# Mutating a nanobody against a GrpB family protein

The target was a GrpB family protein from Brachybacterium sp. P6-10-X1, possibly a single domain of it: MVELQPHHEAWAGSFVHAADEASAVLGGRVDAIEHIGSTAVPGLLAKPIIDMAARAVEGADPFAMGEALEGLGCASHVTGPKNHAVYVRSAEARRTHILHVFSAEQWPHCNQRLFRDKLLQDEDARRRYQQLKEEIAGTTDGRAYTAAKSSLIQELLNDERESRGLPPVEAWDK

The starting binder was a nanobody (VHH) of 113 residues: QVQLQESGGGLVQAGGSLRLSCAASGNISSSGTRGWYRQAPGKEREFVAAIILISTTYYADSVKGRFTISRDNAKNTVYLQMNSLKPEDTAVYYCASIAREYWGQGTQVTVSS

Folding the sequences together gives this model.
Amino acid sequence: MVELQPHHEAWAGSFVHAADEASAVLGGRVDAIEHIGSTAVPGLLAKPIIDMAARAVEGADPFAMGEALEGLGCASHVTGPKNHAVYVRSAEARRTHILHVFSAEQWPHCNQRLFRDKLLQDEDARRRYQQLKEEIAGTTDGRAYTAAKSSLIQELLNDERESRGLPPVEAWDK
Amino acid sequence: QVQLQESGGGLVQAGGSLRLSCAASGNISSSGTRGWYRQAPGKEREFVAAIILISTTYYADSVKGRFTISRDNAKNTVYLQMNSLKPEDTAVYYCASIAREYWGQGTQVTVSS
């Protein structure tokens, strides 16, 4: 059972440390790294997995960074989304960090950053997402959990996309 | 030998401002990431702000909107502008070169009510 935890102040520092390590080994192939996911949102229950989003510089291939990241214990996530690159660091067979790499063209509208921003900016959205996590944490019905969570994520993301003048997207396909 | 030296701390009334400086000597910025941490009496050291890569900034939620980190590469110095200070900001503030684990000696900031 993967346990959700209350927000931990140390997660911000953990992100900064991991971002520094990634930027050092990538050597200028990325020019931005941001904290995303639930650990980036103060007050929100989260699994202790540090999600990060990086912007590849123009001309760099997001999918060609695996060798540089191997020294940090990261591996390409070959079964993940195909529209951007994902690299996963694990310890003791558990994920600890996830690095999403986007092209410069994808960066302005990547859903991971939009969803993070929605939760940071909208207290009601944050409360709804938190309450859903709390209600589901006491259940073992994985299918109902996934469906309820996906439906709320879709709604909140499309609310943020609408506020920015962007067309809606279908359910997140991870 | 790499050294980091903080300055600019002091006593200030709530609502006031201070600007901390962190001057670096030696060959310190191989990673490019510089940061500020703070430690209040009886508490663990906590992250405050970092400047990542050339100009990407990141802040702890408790200081976002009030504090601004910046860098002057010509002076090899990182700054922390602290506005709208609160008594809970009282702490020893440390600058760091995070990848190299170099830390300054710290500068005391005390915010009176």
């Amino acid at each position: 059972m993967v346990e959700l935890q209350p927000h931990h102040e140390a997660w911000a520092g953990s992100f900064v440390h991991a971002a520094d390590e990634a930027s050092a080994v990538l050597g200028g192939r990325v020019d931005a790294i941001e904290h995303i996911g639930s650990t980036a949102v103060p007050g929100l229950l989260a699994k202790p997995i540090i999600d990060m989003a990086a912007r590849a510089v123009e001309g760099a291939d997001p999918f060609a960074m695996g060798e540089a990241l191997e020294g940090l214990g990261c591996a390409s996530h070959v079964t993940g989304p195909k529209n951007h690159a994902v690299y996963v660091r694990s310890a003791e067979a558990r994920r600890t960090h996830i690095l999403h790499v986007f092209s410069a063209e994808q960066w302005p509208h990547c859903n991971q950053r939009l969803f993070r921003d929605k939760l940071l900016q909208d207290e009601d959205a944050r409360r709804r997402y938190q309450q859903l996590k709390e209600e589901i944490a006491g259940t073992t019905d994985g299918r109902a959990y996934t469906a309820a969570k996906s439906s709320l994520i879709q709604e909140l993301l499309n609310d943020e996309r609408e506020s920015r003048g962007l067309p809606p997207v279908e359910a997140w396909d991870k | 030998q790499v050294q980091l030296q903080e300055s600019g701390g002091g006593l200030v009334q709530a609502g006031g401002s201070l600007r901390l400086s962190c001057a670096a000597s030696g060959n310190i910025s191989s990673s490019g990431t510089r940061g500020w941490y703070r430690q209040a009496p009886g508490k663990e050291r906590e992250f405050v702000a970092a400047i990542i890569l050339i100009s990407t900034t990141y802040y702890a939620d408790s200081v976002k909107g009030r504090f601004t980190i910046s860098r002057d590469n010509a002076k090899n110095t990182v700054y922390l502008q602290m506005n709208s200070l609160k008594p809970e900001d009282t702490a020893v503030y440390y600058c760091a070169s995070i990848a190299r684990e170099y830390w300054g000696q710290g500068t005391q900031v005390t915010v009176s009510s």

Residues are numbered sequentially along each chain, not by an antibody scheme. All structures were predicted, and every effect on binding was judged from the computed interfaces rather than measured.

The site comprised a helical face of the target, from Ala12 to Ala24, and a neighbouring strand, from Asp31 to His35. In the starting model, binder residues Phe47, Ala50, Ile52 and Tyr58 covered a nonpolar patch formed by target Ala12, Gly13, Phe15, Val16 and Ala19. Tyr58 also hydrogen-bonded to target His35, while Leu53, another CDR2 residue, lay against target Ser23, Asp31 and Ala32. Target Asp20 made hydrogen bonds with Thr33 of CDR1 and the backbone of Ala99 in CDR3.

Each variant was made from the best design so far, called the baseline, and compared with it.

## The CDR loops along the helix and strand

The first variant combined T33Y and I52M, and it ranked far worse than the starting design. Binder Thr33 had rested against target Asp20 and hydrogen-bonded to it, and binder Ile52 had covered target Phe15 and Ala19. With both replaced, the nanobody could not be placed reliably on the target. Crowding by the tyrosine ring was one possible cause, but this variant could not separate the two mutations. Neither was kept.

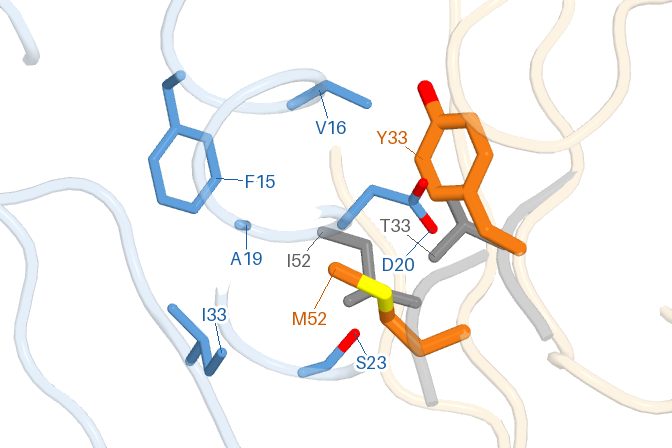
T33Y and I52M laid onto the earlier design's pose, with old side chains in gray, new ones in orange, and target residues including Phe15, Ala19 and Asp20 in blue. Dashes in these pictures mark polar contacts in a single prediction; the text counts only contacts that most of the models share.

I98R, in CDR3, was predicted to strengthen binding. The isoleucine had leaned on target His17, whereas the arginine only grazed target Asp20. Elsewhere, binder Arg100 settled against His17 and hydrogen-bonded to it, and binder Leu53 gained contact with target Ile33. A positive charge near the aspartate may have helped, though the benefit could also have come from these other adjustments. This variant became the baseline.

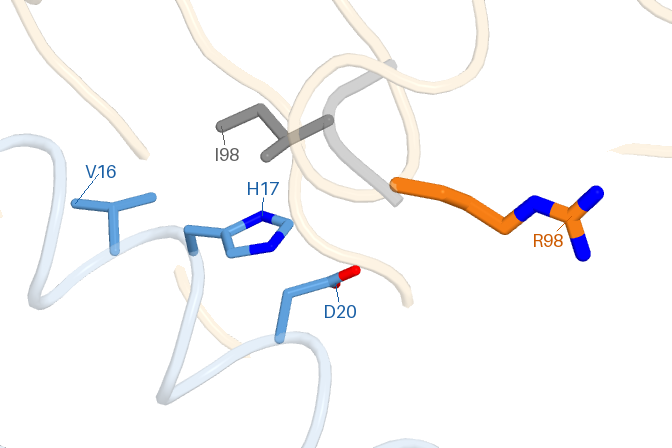
I98R beside target Val16, His17 and Asp20.

With L53I, the nanobody was predicted to bind more weakly. Binder Leu53 had spanned target Ser23 on the helix and the stretch from Val30 to Ile33. Isoleucine retained most of that surface but no longer reached Val30. The two side chains are the same size and similarly hydrophobic, so shape was the likely issue: isoleucine branches closer to the backbone and carries less bulk at its tip. Leucine stayed.

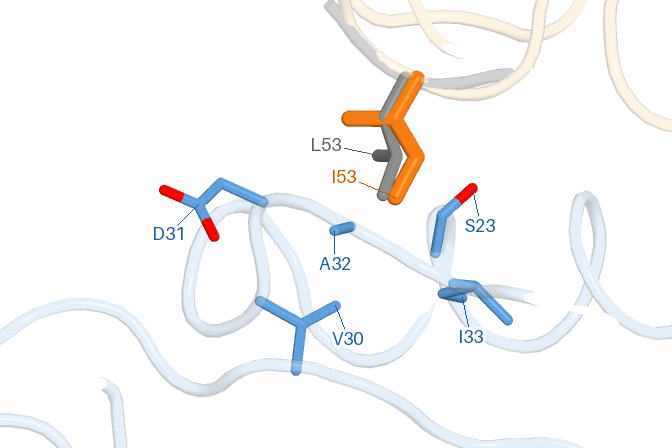
L53I with target Ser23 and Val30 through Ile33.

A99R was predicted to impair binding severely and was discarded. Binder Ala99 had sat against target Asp20, and the arginine met that residue through a backbone hydrogen bond instead. This small change in contacts did not explain so large a penalty. A long, charged side chain may have been hard to accommodate between binder Arg98 and Arg100, even with an acidic target residue nearby.

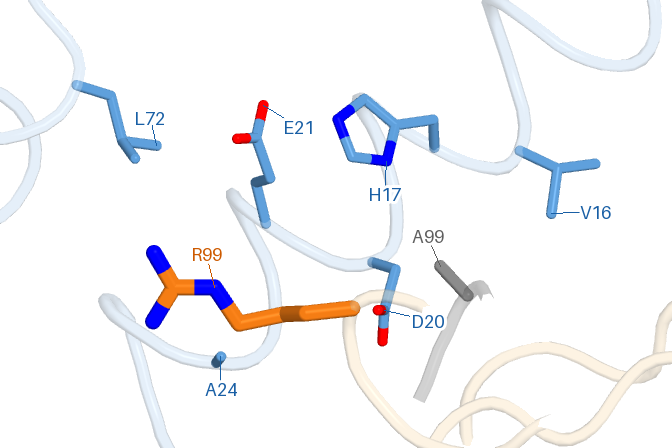
A99R among target residues including His17, Asp20, Glu21 and Ala24.

The neighbouring mutation R100N ranked worse than the baseline. Binder Arg100 had lain against target His17 and formed a hydrogen bond with it, while the asparagine found no consistent partner on the target. In this version of the loop, the shorter side chain apparently could not reach the helix. The baseline retained Arg100.

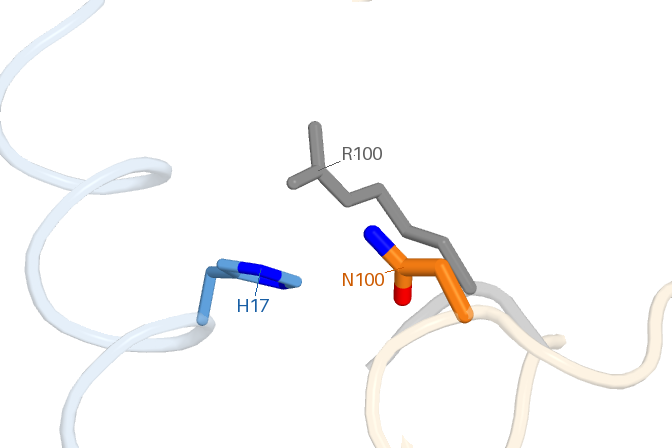
R100N next to target His17.

Back in CDR2, I54G was predicted to destabilize the complex. Binder Ile54 had only brushed target Asp31, and glycine made no lasting contact. The effects extended further, however. Binder Tyr58 lost contact with target Ala12, and its hydrogen bond to target His35 moved to that residue's backbone. Binder Ile52 gained contact with target Val16, and binder Asp61 gained a hydrogen bond to target His7, but these did not compensate. Glycine allows more backbone freedom and may have loosened the loop. Ile54 was kept.

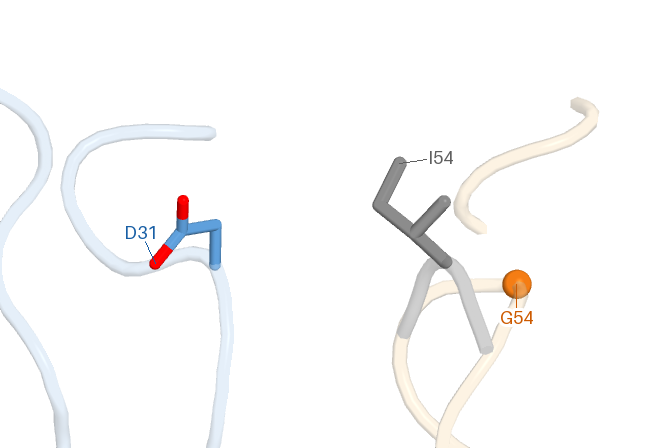
I54G near target Asp31.

T33Y on its own was predicted to weaken binding greatly. In the baseline, binder Thr33 fitted against target Asp20 and hydrogen-bonded to it through both backbone and side chain. With tyrosine there, no dependable arrangement of the complex emerged. Tyrosine also has a hydroxyl, but holds it at the far end of a ring that probably did not fit. This mutation could therefore have accounted for the first variant's result, although the effect of I52M alone remained unknown.

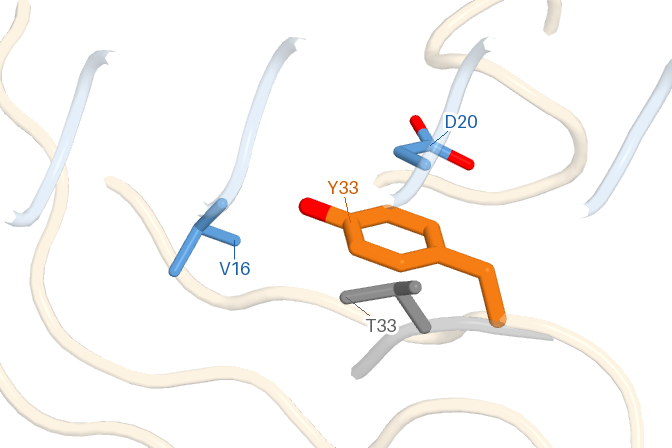
T33Y with target Val16 and Asp20.

L53G ranked far worse, leaving the baseline unchanged. It removed the binder side chain that had bridged target Ser23 and Val30 through Ile33, and the prediction no longer settled on a convincing binding mode. Together with the smaller penalty for isoleucine, this suggested that Leu53 was a hydrophobic anchor whose bulk and shape both mattered. Extra loop flexibility may have added to the cost.

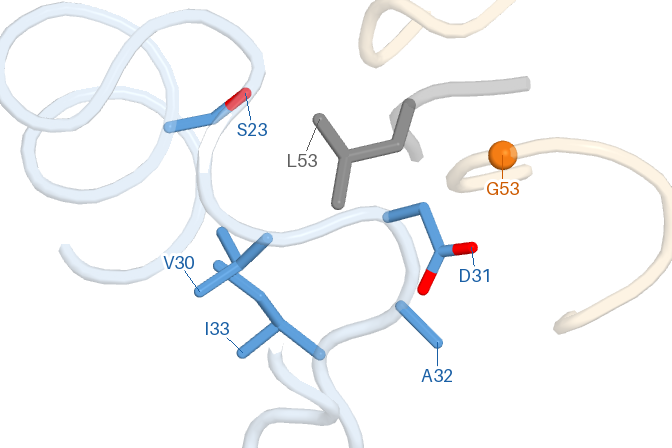
L53G facing target Ser23, Val30, Asp31, Ala32 and Ile33.

The T33S variant was predicted to bind more weakly. Serine preserved a side-chain hydrogen bond to target Asp20, but lost the backbone hydrogen bond and the close packing that threonine had provided. Firmer contact between binder Ile54 and target Asp31 did not make up the difference. Threonine's methyl group probably filled a small space and helped orient the residue. With serine seemingly too small and tyrosine too large, Thr33 remained.

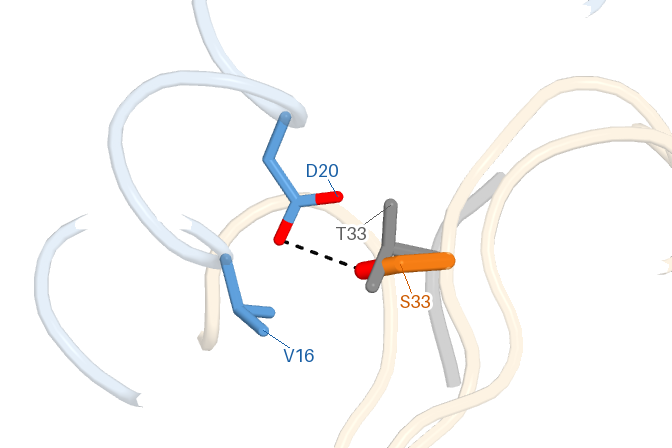
T33S alongside target Val16 and Asp20.

## Binder position 58 and target His35

Y58I was predicted to destabilize the complex substantially and was dropped. Like the tyrosine, isoleucine covered target Ala12, Phe15 and Val16, but it neither touched target His35 nor hydrogen-bonded to it. Binder Arg100 also lost its packing against target His17. Meanwhile, binder Ile52 picked up target Val16, and binder Asp61 formed a hydrogen bond to target His7. The result suggested that nonpolar coverage was not enough here, and that the side chain needed a polar tip within reach of His35.

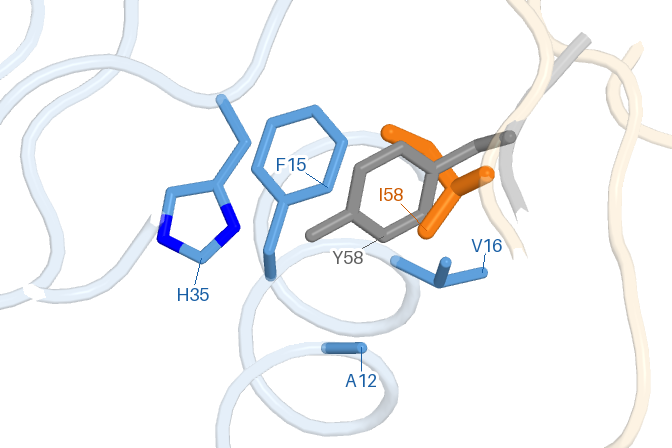
Y58I with target Ala12, Phe15, Val16 and His35.

Y58E, at the same position, was predicted to improve binding. Glutamate reproduced the tyrosine's contacts with target Ala12, Phe15, Val16 and His35, including the hydrogen bond. Its methylene groups could plausibly lie along the nonpolar patch while its carboxylate accepted a hydrogen bond from the histidine.

Other CDR2 residues gained contacts too. Binder Ile52 reached target Val16, and binder Thr56 met target Glu34 and hydrogen-bonded to the backbone of target Ile33. The slimmer side chain may have let CDR2 sit closer to the strand. The new baseline carried I98R and Y58E.

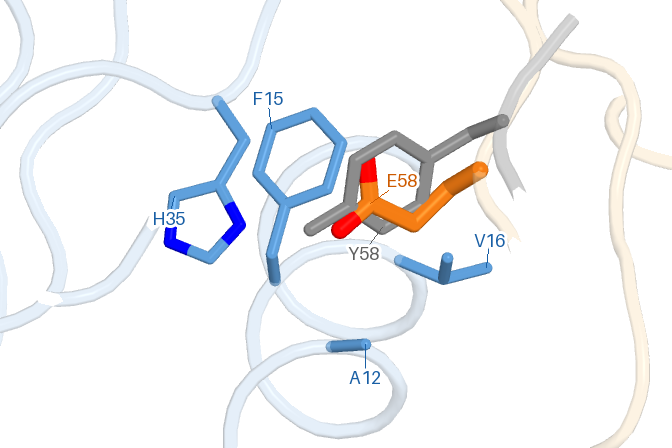
Y58E beside target Ala12, Phe15, Val16 and His35.

E58W ranked far below this baseline. Binder Glu58 had linked the target's nonpolar patch to His35, but with tryptophan the nanobody had no trustworthy placement, so no new contacts could be read. The rigid indole was probably too broad for the space, and its ring nitrogen cannot accept a hydrogen bond as the oxygens of glutamate and tyrosine can. Glu58 was carried forward.

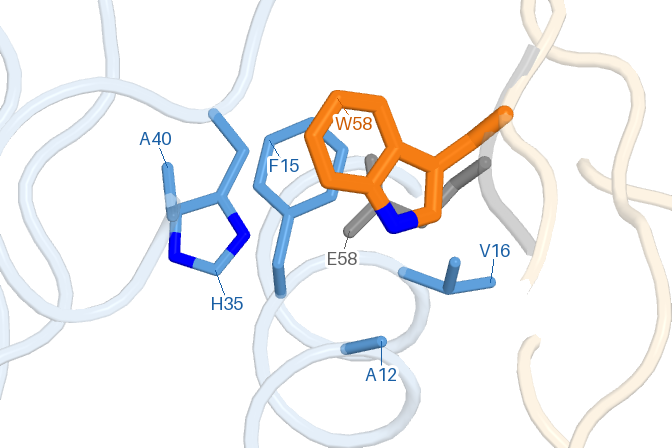
E58W among target Ala12, Phe15, Val16, His35 and Ala40.

## CDR3 at target His17 and Asp20

A variant pairing A99V with R100N was predicted to bind more tightly. Valine kept the backbone hydrogen bond to target Asp20 that binder Ala99 made in this baseline, although it lost the alanine's packing there. Binder Arg100 had by now been left with only a glancing contact to target His17, whereas Asn100 hydrogen-bonded to that residue.

R100N alone had ranked worse earlier, so its effect appeared to depend on its surroundings. The branched valine may have positioned the loop so that asparagine could reach, but Y58E had also been added since then, and A99V was never tried alone. Neither mutation could take the credit, and both entered the baseline.

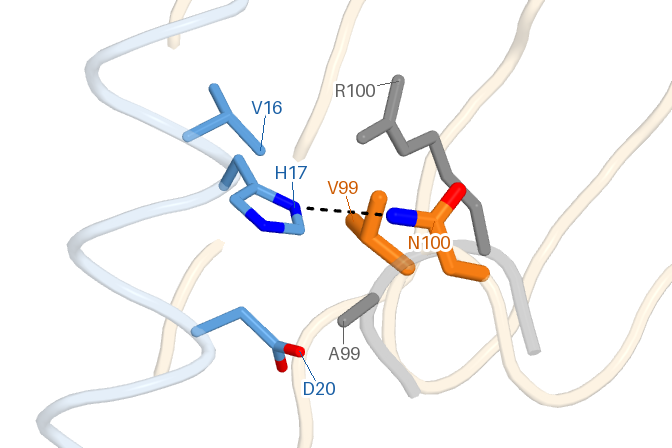
A99V and R100N with target Val16, His17 and Asp20.

R98I, which restored the starting residue, was predicted to weaken binding. In this baseline, binder Arg98 formed a salt bridge with target Asp20, while isoleucine only skimmed Asp20 and His17. The hydrogen bond from binder Asn100 to target His17 also disappeared. New contacts from binder Lys64 to target Pro42, and from binder Val99 to Asp20, did not offset the losses. Both directions of this swap thus favored arginine, most likely because its charge complemented the aspartate, and Arg98 stayed.

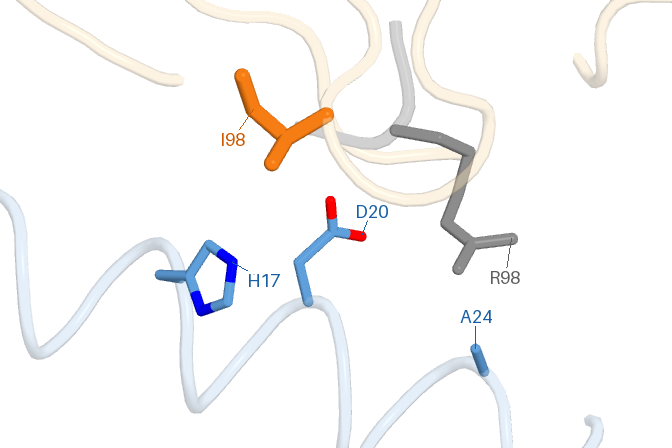
R98I near target His17, Asp20 and Ala24.

Together, L53M and R98N were predicted to impair binding, and neither was adopted. Methionine touched the same target residues as leucine, namely Ser23 and Val30 through Ile33. The neutral asparagine traded the salt bridge for a marginal contact with target Asp20. As with R98I, binder Val99 came to rest against Asp20 and binder Asn100 lost its hydrogen bond to target His17. The pattern was consistent with a cost for losing the charge, but a contribution from methionine could not be excluded.

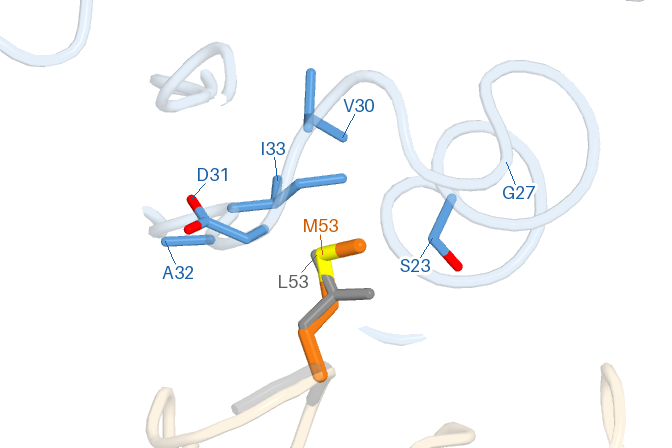
L53M with target Ser23, Gly27 and Val30 through Ile33.

N100D was predicted to leave binding about unchanged. Aspartate kept only a faint contact with target His17, where asparagine had made a hydrogen bond, while binder Arg98 and Val99 both gained packing against target Asp20. Either these changes balanced out or the hydrogen bond contributed little. The baseline kept Asn100.

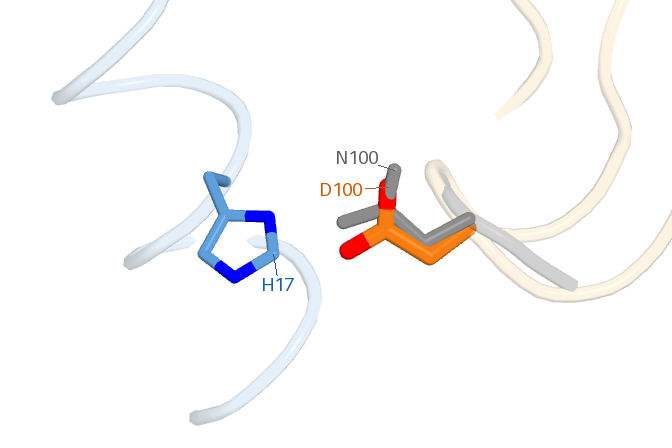
N100D beside target His17.

## The interface as a whole

The best design carried I98R, Y58E, A99V and R100N. It ranked far better than the starting nanobody, and its interface was predicted with confidence.

Its sequence was: QVQLQESGGGLVQAGGSLRLSCAASGNISSSGTRGWYRQAPGKEREFVAAIILISTTEYADSVKGRFTISRDNAKNTVYLQMNSLKPEDTAVYYCASRVNEYWGQGTQVTVSS

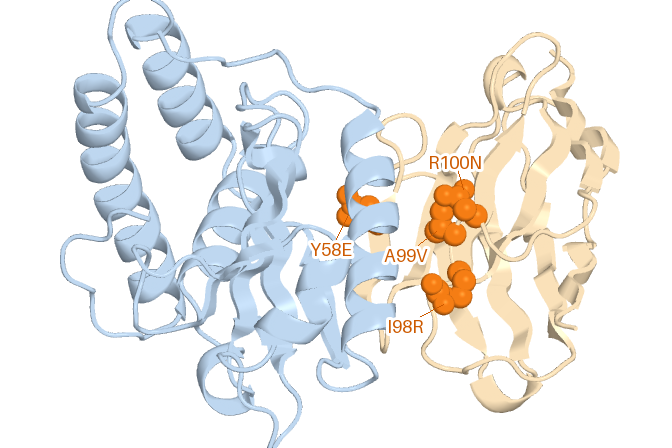
The whole final complex, with the target in pale blue, the binder in pale orange, and the side chains that differ from the start as orange spheres.

The predictions favored a binder that covered the target's nonpolar surface and supplied polar partners around it. Binder Phe47, Ala50 and Ile52 lay over the helix around target Val16, though none was mutated alone. Binder position 53, between helix and strand, did best with leucine, and position 54 preferred isoleucine to glycine. Position 58 called for a side chain that could cross the nonpolar patch and hydrogen-bond to target His35, with glutamate ranking above tyrosine.

Around target Asp20, the models favored a compact threonine at binder position 33, a positively charged arginine at 98, and a small residue at 99 offering its backbone for a hydrogen bond. Valine at 99 was favored in combination with asparagine at 100, facing target His17, and aspartate served about as well at 100 in that setting.

The predictions argued against tyrosine or serine at binder position 33, isoleucine or tryptophan at 58, glycine at 53 or 54, arginine at 99, and giving up the positive charge at 98.